# Tuning a nanobody against a RelE/ParE family toxin

The target was a type II toxin-antitoxin system RelE/ParE family toxin from Gammaproteobacteria.

Target sequence: MVILWDEEALSEADAAAVFYQQKQPGLGQRFLDNLEDAVSRIAHHPYIYRKIEANIRKCKLPHFPYGVIYRMQADTIQIIAVMHLRQEPGYWKHRI

Starting nanobody, numbered sequentially rather than by an antibody scheme: QLQLQESGPGLVKPSETLSLTCTVSGGSIRSFLFAWGWIRQPPGKGLEWIGDIGAFGIAPYNPSLENRVTISVDTSKNQFSLKLSSVTAADTAVYYCARTNPLALRRSTFDVRGQGTLVTVSS

Predicted starting complex, target first:
Amino acid sequence: MVILWDEEALSEADAAAVFYQQKQPGLGQRFLDNLEDAVSRIAHHPYIYRKIEANIRKCKLPHFPYGVIYRMQADTIQIIAVMHLRQEPGYWKHRI
Amino acid sequence: QLQLQESGPGLVKPSETLSLTCTVSGGSIRSFLFAWGWIRQPPGKGLEWIGDIGAFGIAPYNPSLENRVTISVDTSKNQFSLKLSSVTAADTAVYYCARTNPLALRRSTFDVRGQGTLVTVSS
């Protein structure tokens, strides 16, 4: 199983980590640890999370108001967005 | 698109300091997630990791080079640099700057890399 990150999704992950680190020492790292765990769960069980559109799914982070937007294409998991849950639905659609 | 470009002199005299700069474009060097590093490939040999610099200024160096290496960041210019002191002919190599991404599929130290620049140490 191959995981490919959209560059904008990586930028979102980094910006979120910077934001949380500025709020509290160590919180940026906790955000990234939670994100890595979420990506690991997606890699092991890519179909268990709810579809939000055809072939596009969302995995929520348990301790942060963010979700990982992804899709499956053959042997590839494409990470489309690291989305704050109050963002407008579908703002990431230009990435696909 | 994120791009990295090495710059600096291609010829350095023995015992002097090798100094290279990497310019980052299409993205910010200021990052919590990414680290920025240097690798080199001596003629006829494999790639050798020199060191990285990341969040909060943590800068691990290759133990075999650590006494001679300094890596630094200039966020105002969106650049990072390598200084390697007291060079010898053994330091002749192609030098690459690179970004690391711990969330990448293959947890390599290099997810984006510059084109490389040849530095020759010679009288």

All structures and binding effects here were computed, and none has been checked by experiment.

## 1. Asn101 to Val

In the binder's CDR3, Asn101 rested against target Leu10. Replacing it with valine was predicted to be harmless but offered no gain, so the starting design remained the parent. Val101 found no stable partner, perhaps for lack of reach. Elsewhere, binder Phe34 picked up target Asp14, binder Asp111 approached the like-charged target Glu7, and contacts with target Gln21 and Ile3 were lost.

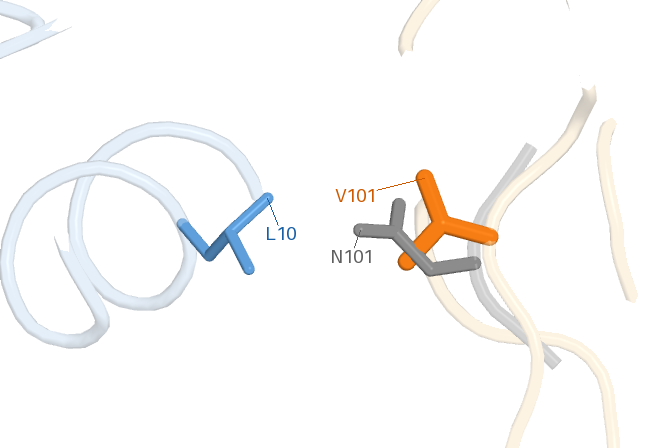
Asn101 to Val beside target Leu10, with the old side chain gray, the new one orange and the target blue. In every panel, a dashed line is a polar contact in that particular model; only those that persist from model to model count as bonds in the text.

## 2. Phe34 to Ala

Phe34, in CDR1, also leaned on target Leu10. Alanine was predicted to be harmful, and the variant could not be placed reliably on the target. A methyl group probably could not cover the leucine as the ring had.

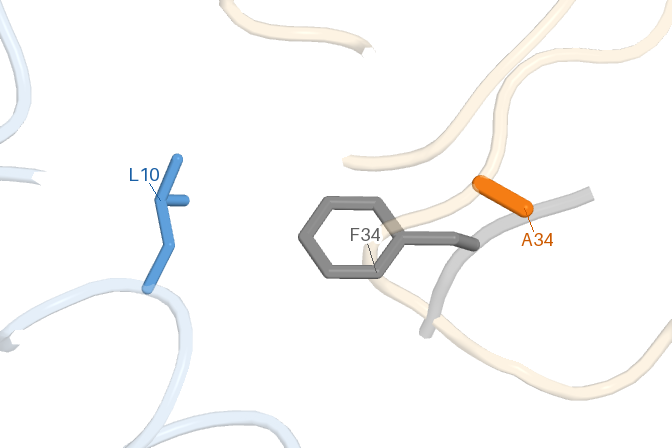
Phe34 to Ala beside target Leu10.

## 3. Leu33 to Arg and Phe34 to Asp

Binder Leu33 touched target Asp14 and Leu32 and hydrogen-bonded to Asp14 through its backbone, while Phe34 covered target Leu10. The pair of replacements was predicted to be harmful. No dependable binding mode emerged. Charges likely suited this largely nonpolar patch poorly, though the two effects could not be separated.

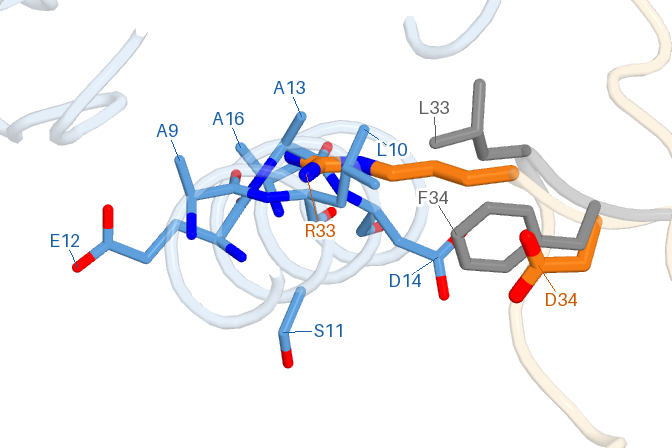
Leu33 to Arg and Phe34 to Asp, overlaid on the parent's pose near target Leu10, Ala13 and Asp14.

## 4. Phe32 to Met

The CDR1 ring of Phe32 lay against target helix residues Ala17, Gln21, Gly28, Gln29 and Leu32, with its backbone bonded to Asp14. Methionine was predicted to be helpful, and this variant became the parent. Met32 kept the backbone bond and still met Ala17, Gln21 and Gly28, trading Gln29 and Leu32 for Val18. A flexible hydrophobic chain may have fitted between the helices better than a rigid ring.

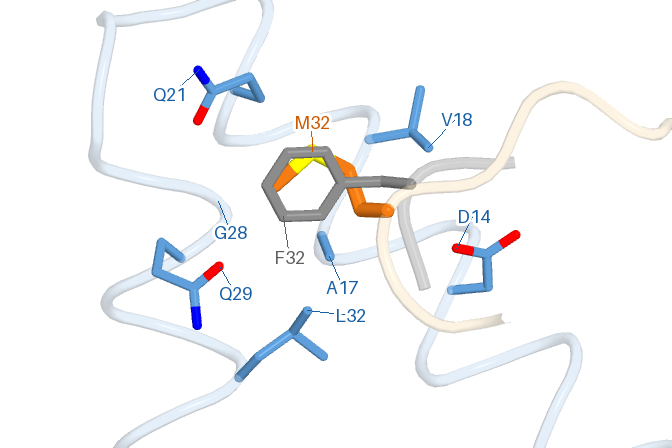
Phe32 to Met among target Asp14, Ala17, Val18, Gln21, Gly28, Gln29 and Leu32.

## 5. Ser31 to Val, Met32 to Asp, Pro102 to Leu and Leu105 to Val

In CDR1, Ser31 hydrogen-bonded to target Asp14 and Met32 lay by Ala17 and Val18. In CDR3, Pro102 grazed target Glu36 and Leu105 met Ile3. Together the replacements were predicted to be very harmful, leaving no credible complex. Losing the serine hydroxyl and burying an aspartate were both plausible causes.

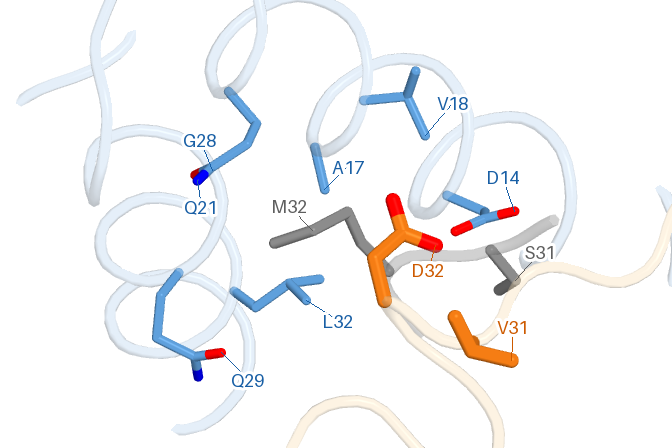
Met32 to Asp and Ser31 to Val, overlaid on the parent's pose near target Asp14, Ala17, Val18 and Gln21.

## 6. Leu33 to Arg

In the parent, Leu33 sat against target Leu10 and Asp14, with its backbone bonded to the latter. Arginine alone was predicted to be severely harmful, and the binder's placement became uncertain. A nearby aspartate does not guarantee a useful salt bridge, and this site seemed to need leucine's compact, nonpolar bulk.

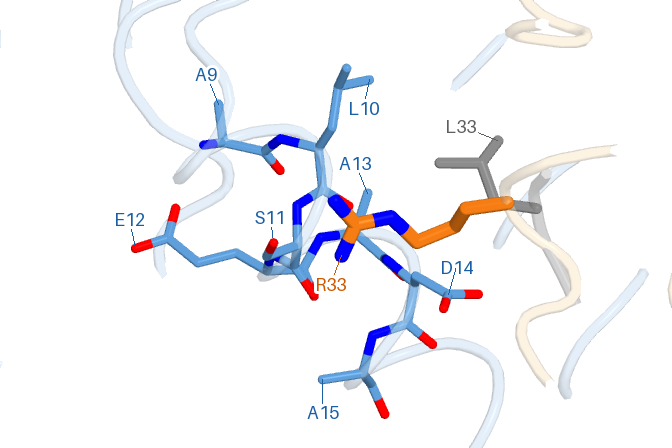
Leu33 to Arg, overlaid on the parent's pose near target Leu10, Ser11 and Asp14.

## 7. Leu105 to Glu

Binder Leu105 contacted Ile3 on the target's N-terminal strand. Glutamate was predicted to be very harmful here. The model settled on no clear arrangement, possibly because a carboxylate would have to shed water beside the isoleucine with nothing to compensate.

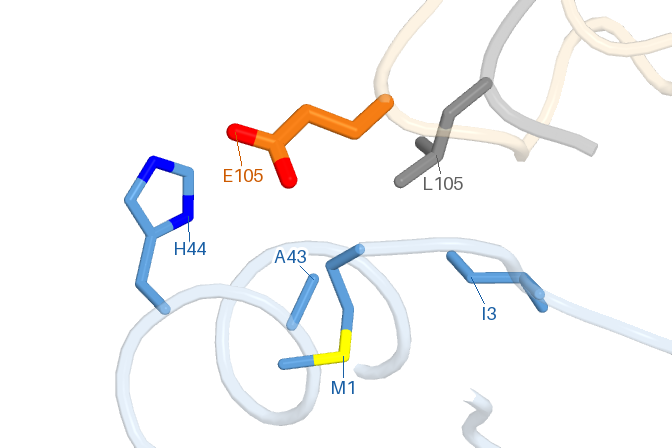
Leu105 to Glu near target Met1, Ile3, Ala43 and His44.

## 8. Leu33 to Asn

This replacement put an amide where binder Leu33 met target Leu10 and Asp14. It was predicted to be strongly harmful, with no trustworthy pose. Asparagine is close to leucine in size and uncharged, so alongside the arginine result it suggested that lost hydrophobicity was the common problem.

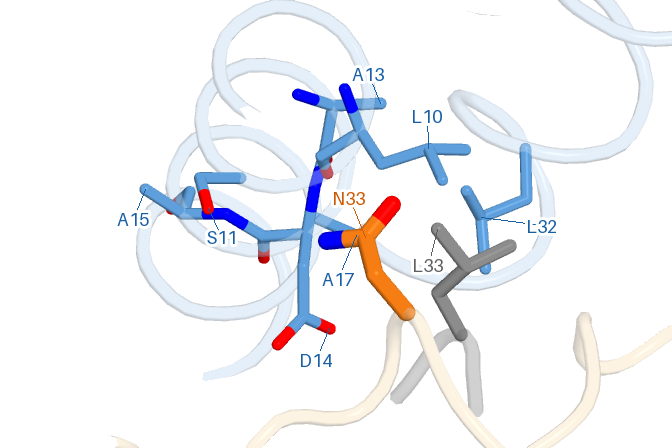
Leu33 to Asn, overlaid on the parent's pose near target Leu10, Asp14 and Leu32.

## 9. Leu33 to His, Phe34 to His, Phe56 to Tyr and Leu105 to His

Binder Leu33 and Phe34 both touched target Leu10 and Asp14, Phe56 in CDR2 met target Gln21, and Leu105 met target Ile3. The combination was predicted to be very harmful, and its interface could not be resolved. The histidines probably made nonpolar contacts too polar, while the tyrosine's own effect remained unknown.

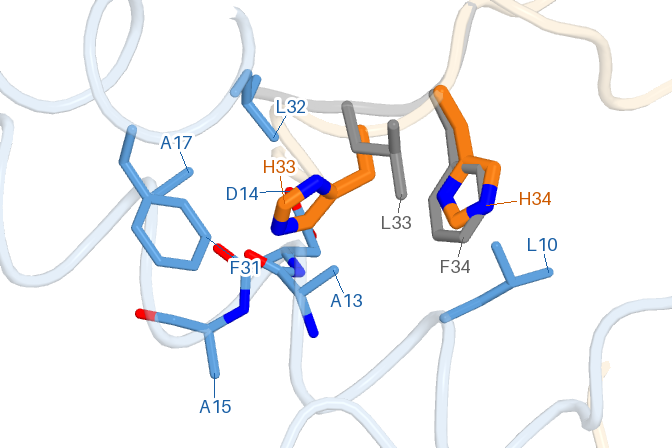
Leu33 to His and Phe34 to His, overlaid on the parent's pose near target Leu10, Asp14 and Leu32.

## 10. Arg30 to Ile, Ser31 to Ile, Asn101 to Ile and Leu103 to Met

Binder Arg30 brushed target Asp14, to which Ser31 hydrogen-bonded. In CDR3, Asn101 touched target Leu10, and Leu103 lay against Trp5, Leu35 and Glu36. This set was predicted to be severely harmful and gave no reliable complex. Removing the Ser31 hydroxyl was one possible cause, but no single replacement could be blamed.

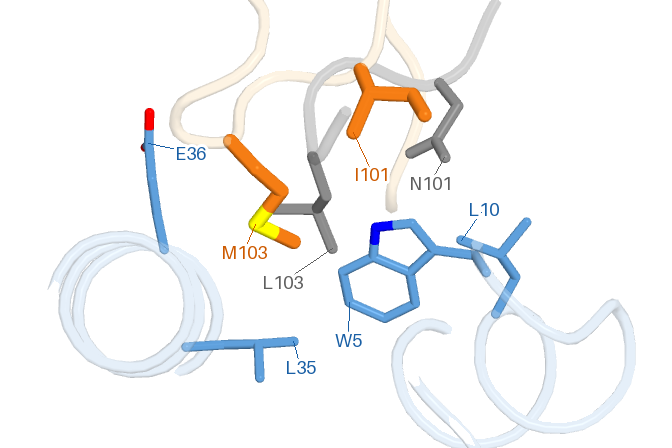
Leu103 to Met and Asn101 to Ile near target Trp5, Leu10, Leu35 and Glu36.

## 11. Ser31 to Asn

Only Ser31, the binder's hydrogen-bond partner for target Asp14, changed here. Asparagine was predicted to be harmful, and the binding mode was left in doubt. An amide can also donate hydrogen bonds, so serine's small size or bond geometry probably mattered.

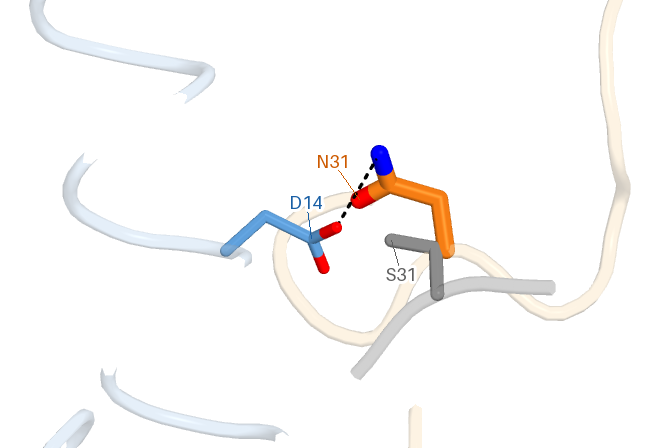
Ser31 to Asn beside target Asp14.

## 12. Asn101 to Ile

Binder Asn101 still rested on target Leu10. On its own, isoleucine was predicted to be helpful, and it was carried forward. Ile101 held the Leu10 contact that valine had lost, suggesting that a nonpolar residue needed enough length here. The loop's contacts also shifted: binder Ala104 and Leu105 reached target Glu36, while Leu103 left target Trp5, Leu35 and Glu36. Variant 10 had thus concealed a useful replacement.

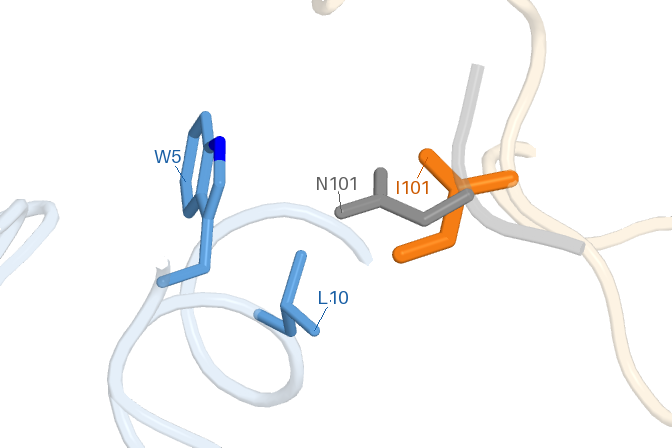
Asn101 to Ile beside target Trp5 and Leu10.

## 13. Ser31 to Gly, Met32 to Asp, Arg99 to Ser and Arg107 to Lys

Binder Ser31 and Met32 engaged target Asp14 and the neighboring helical surface. In CDR3, Arg99 formed a salt bridge with target Glu7, and Arg107 leaned on Trp5. The variant was predicted to be very harmful, with no convincing placement. It removed hydrogen-bonding and salt-bridging groups and again put a charge at position 32, any of which could have contributed.

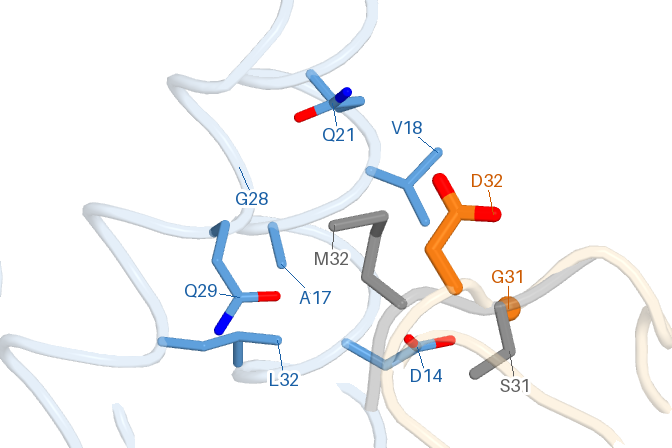
Met32 to Asp and Ser31 to Gly, overlaid on the parent's pose near target Asp14, Ala17, Val18 and Gln21.

## 14. Arg30 to Tyr, Phe56 to Gly, Ile101 to Leu and Arg107 to Tyr

Binder Arg30 only skimmed target Asp14, as Phe56 did Gln21 and Gln29. Binder Ile101 and Arg107 sat against target Leu10 and Trp5, respectively. The replacements were predicted to be harmless overall, and the parent was kept.

Tyr30 reached target Val18, Leu101 retained Leu10, and Gly56 had no lasting contact. Tyr107 lay against target Ile3 and Val39 and formed a backbone-to-backbone hydrogen bond with Ile3. The Phe56 ring seemed dispensable, although gains elsewhere may have masked its loss.

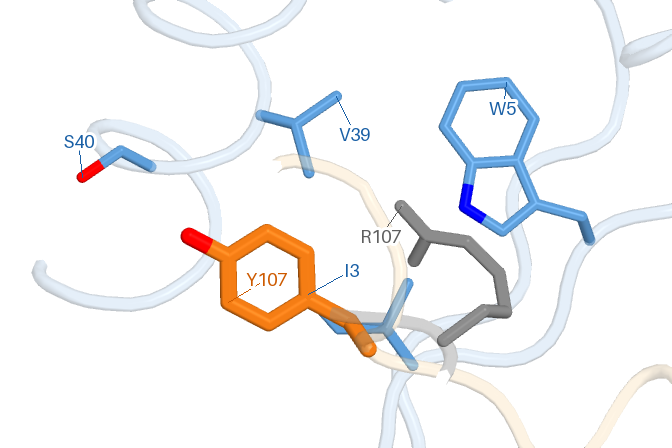
Arg107 to Tyr near target Ile3, Trp5, Val39 and Ser40.

## 15. Arg107 to Thr and Asp111 to Glu

In CDR3, Arg107 touched target Trp5, and Asp111 sat close to the negative charge of target Glu7. Predicted to be helpful, this pair gave the next parent. Thr107 nestled against target Ile3 and hydrogen-bonded to the backbone of Met1 and Ile3, while Glu111 made no persistent contact. The gain could have come from the strand bonds, reduced repulsion or both.

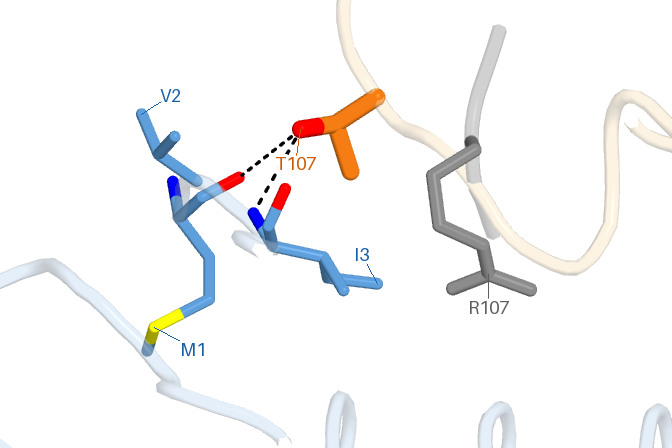
Arg107 to Thr near target Met1, Val2 and Ile3, with the old binder overlaid on the new pose.

## 16. Arg30 to Asn, Leu105 to Ser, Arg106 to Leu and Thr109 to Gln

By now binder Leu105 lay against target Trp5, Leu35, Glu36 and Val39, with its backbone bonded to Trp5. Binder Arg30 grazed target Asp14, while Arg106 and Thr109 had no regular partners. The set was predicted to be helpful and was carried forward.

Leu106 took over the contacts of Leu105, and Ser105 hydrogen-bonded to target Glu36. Binder Ser108 now touched target Val2 and bonded to the Ile3 backbone, Gln109 met target Leu4, and Asn30 stayed peripheral. Binder Leu33 lost target Leu10 and Leu32, and Ala104 lost Glu36. The loop apparently slipped by one residue, keeping a leucine in the hydrophobic patch while pairing better with the strand, though no replacement was tested alone.

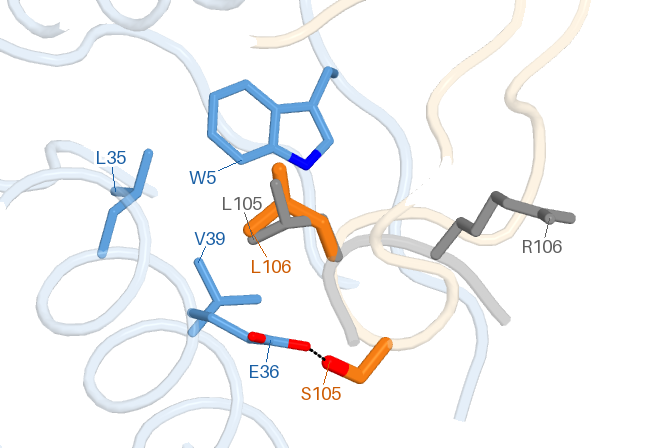
Leu105 to Ser and Arg106 to Leu near target Trp5, Leu35, Glu36 and Val39.

## 17. Ala104 to Lys

Ala104 in CDR3 had no consistent contact with the target. Lysine was predicted to be helpful, making this variant the parent. Lys104 found no partner either, and binder Gln109 lost target Leu4, so the contacts did not explain the gain.

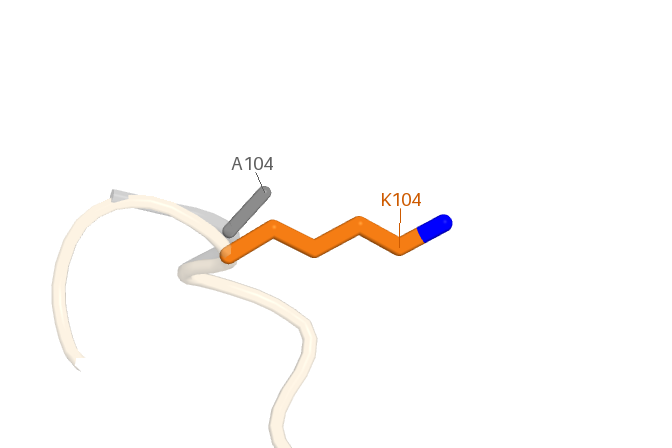
Ala104 to Lys, with no target residue near enough to be drawn.

## 18. Asn30 to Trp, Leu33 to Asn, Ser105 to Thr and Thr107 to Leu

Binder Asn30 lightly touched target Asp14 and Val18, and Leu33 held Asp14 through packing and a backbone bond. Binder Ser105 and Thr107 hydrogen-bonded to target Glu36 and the Ile3 backbone, respectively. These replacements were predicted to be very harmful, and no well-defined complex remained. Asn33 was the likeliest suspect given variant 8, though losing the Thr107 hydroxyl may have added to the cost.

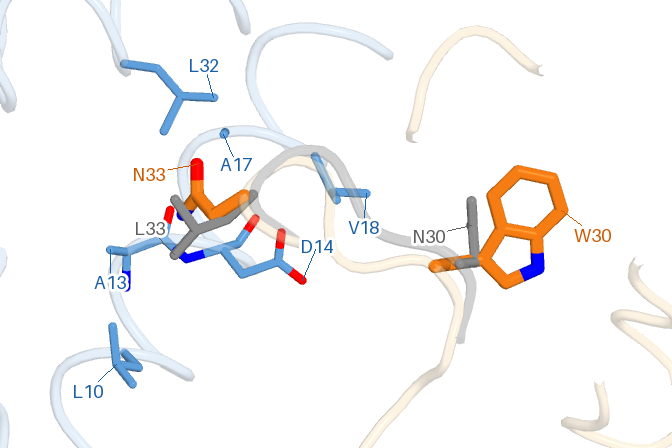
Leu33 to Asn and Asn30 to Trp, overlaid on the parent's pose near target Leu10, Asp14 and Val18.

## The best design and what the predictions favored

Variant 17 was the best overall and was predicted to be a far better binder than the start. It carried Asn30, Met32, Ile101, Lys104, Ser105, Leu106, Thr107, Gln109 and Glu111.

Final sequence: QLQLQESGPGLVKPSETLSLTCTVSGGSINSMLFAWGWIRQPPGKGLEWIGDIGAFGIAPYNPSLENRVTISVDTSKNQFSLKLSSVTAADTAVYYCARTIPLKSLTSQFEVRGQGTLVTVSS

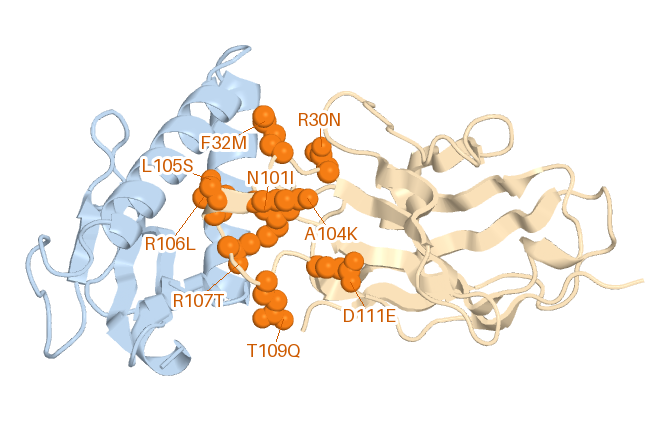
The final complex, with the target pale blue, the binder pale orange and side chains that differ from the start as orange spheres.

On the target's helices, the predictions favored a CDR1 anchored to Asp14 by a small hydroxyl at Ser31 and the backbones of Met32 and Leu33. Around it they favored nonpolar side chains: flexible Met32 by target Ala17 and Val18, leucine at 33, and Phe34 and Ile101 over target Leu10. Binder Arg99 retained its salt bridge with target Glu7, though its value was never isolated.

Along the target's strand, they favored a CDR3 leucine, finally Leu106, against target Trp5, Leu35 and Val39. Small hydroxyl-bearing residues flanked it, with Ser105 bonding to target Glu36, and Thr107 and Ser108 to the Ile3 backbone. Binder positions 30 and 56 appeared more permissive.

The predictions argued against polar or charged residues at binder position 33, alanine at 34, and replacing Ser31. They also disfavored acidic side chains on nonpolar patches, seen directly with Glu105 and only in combinations with Asp32.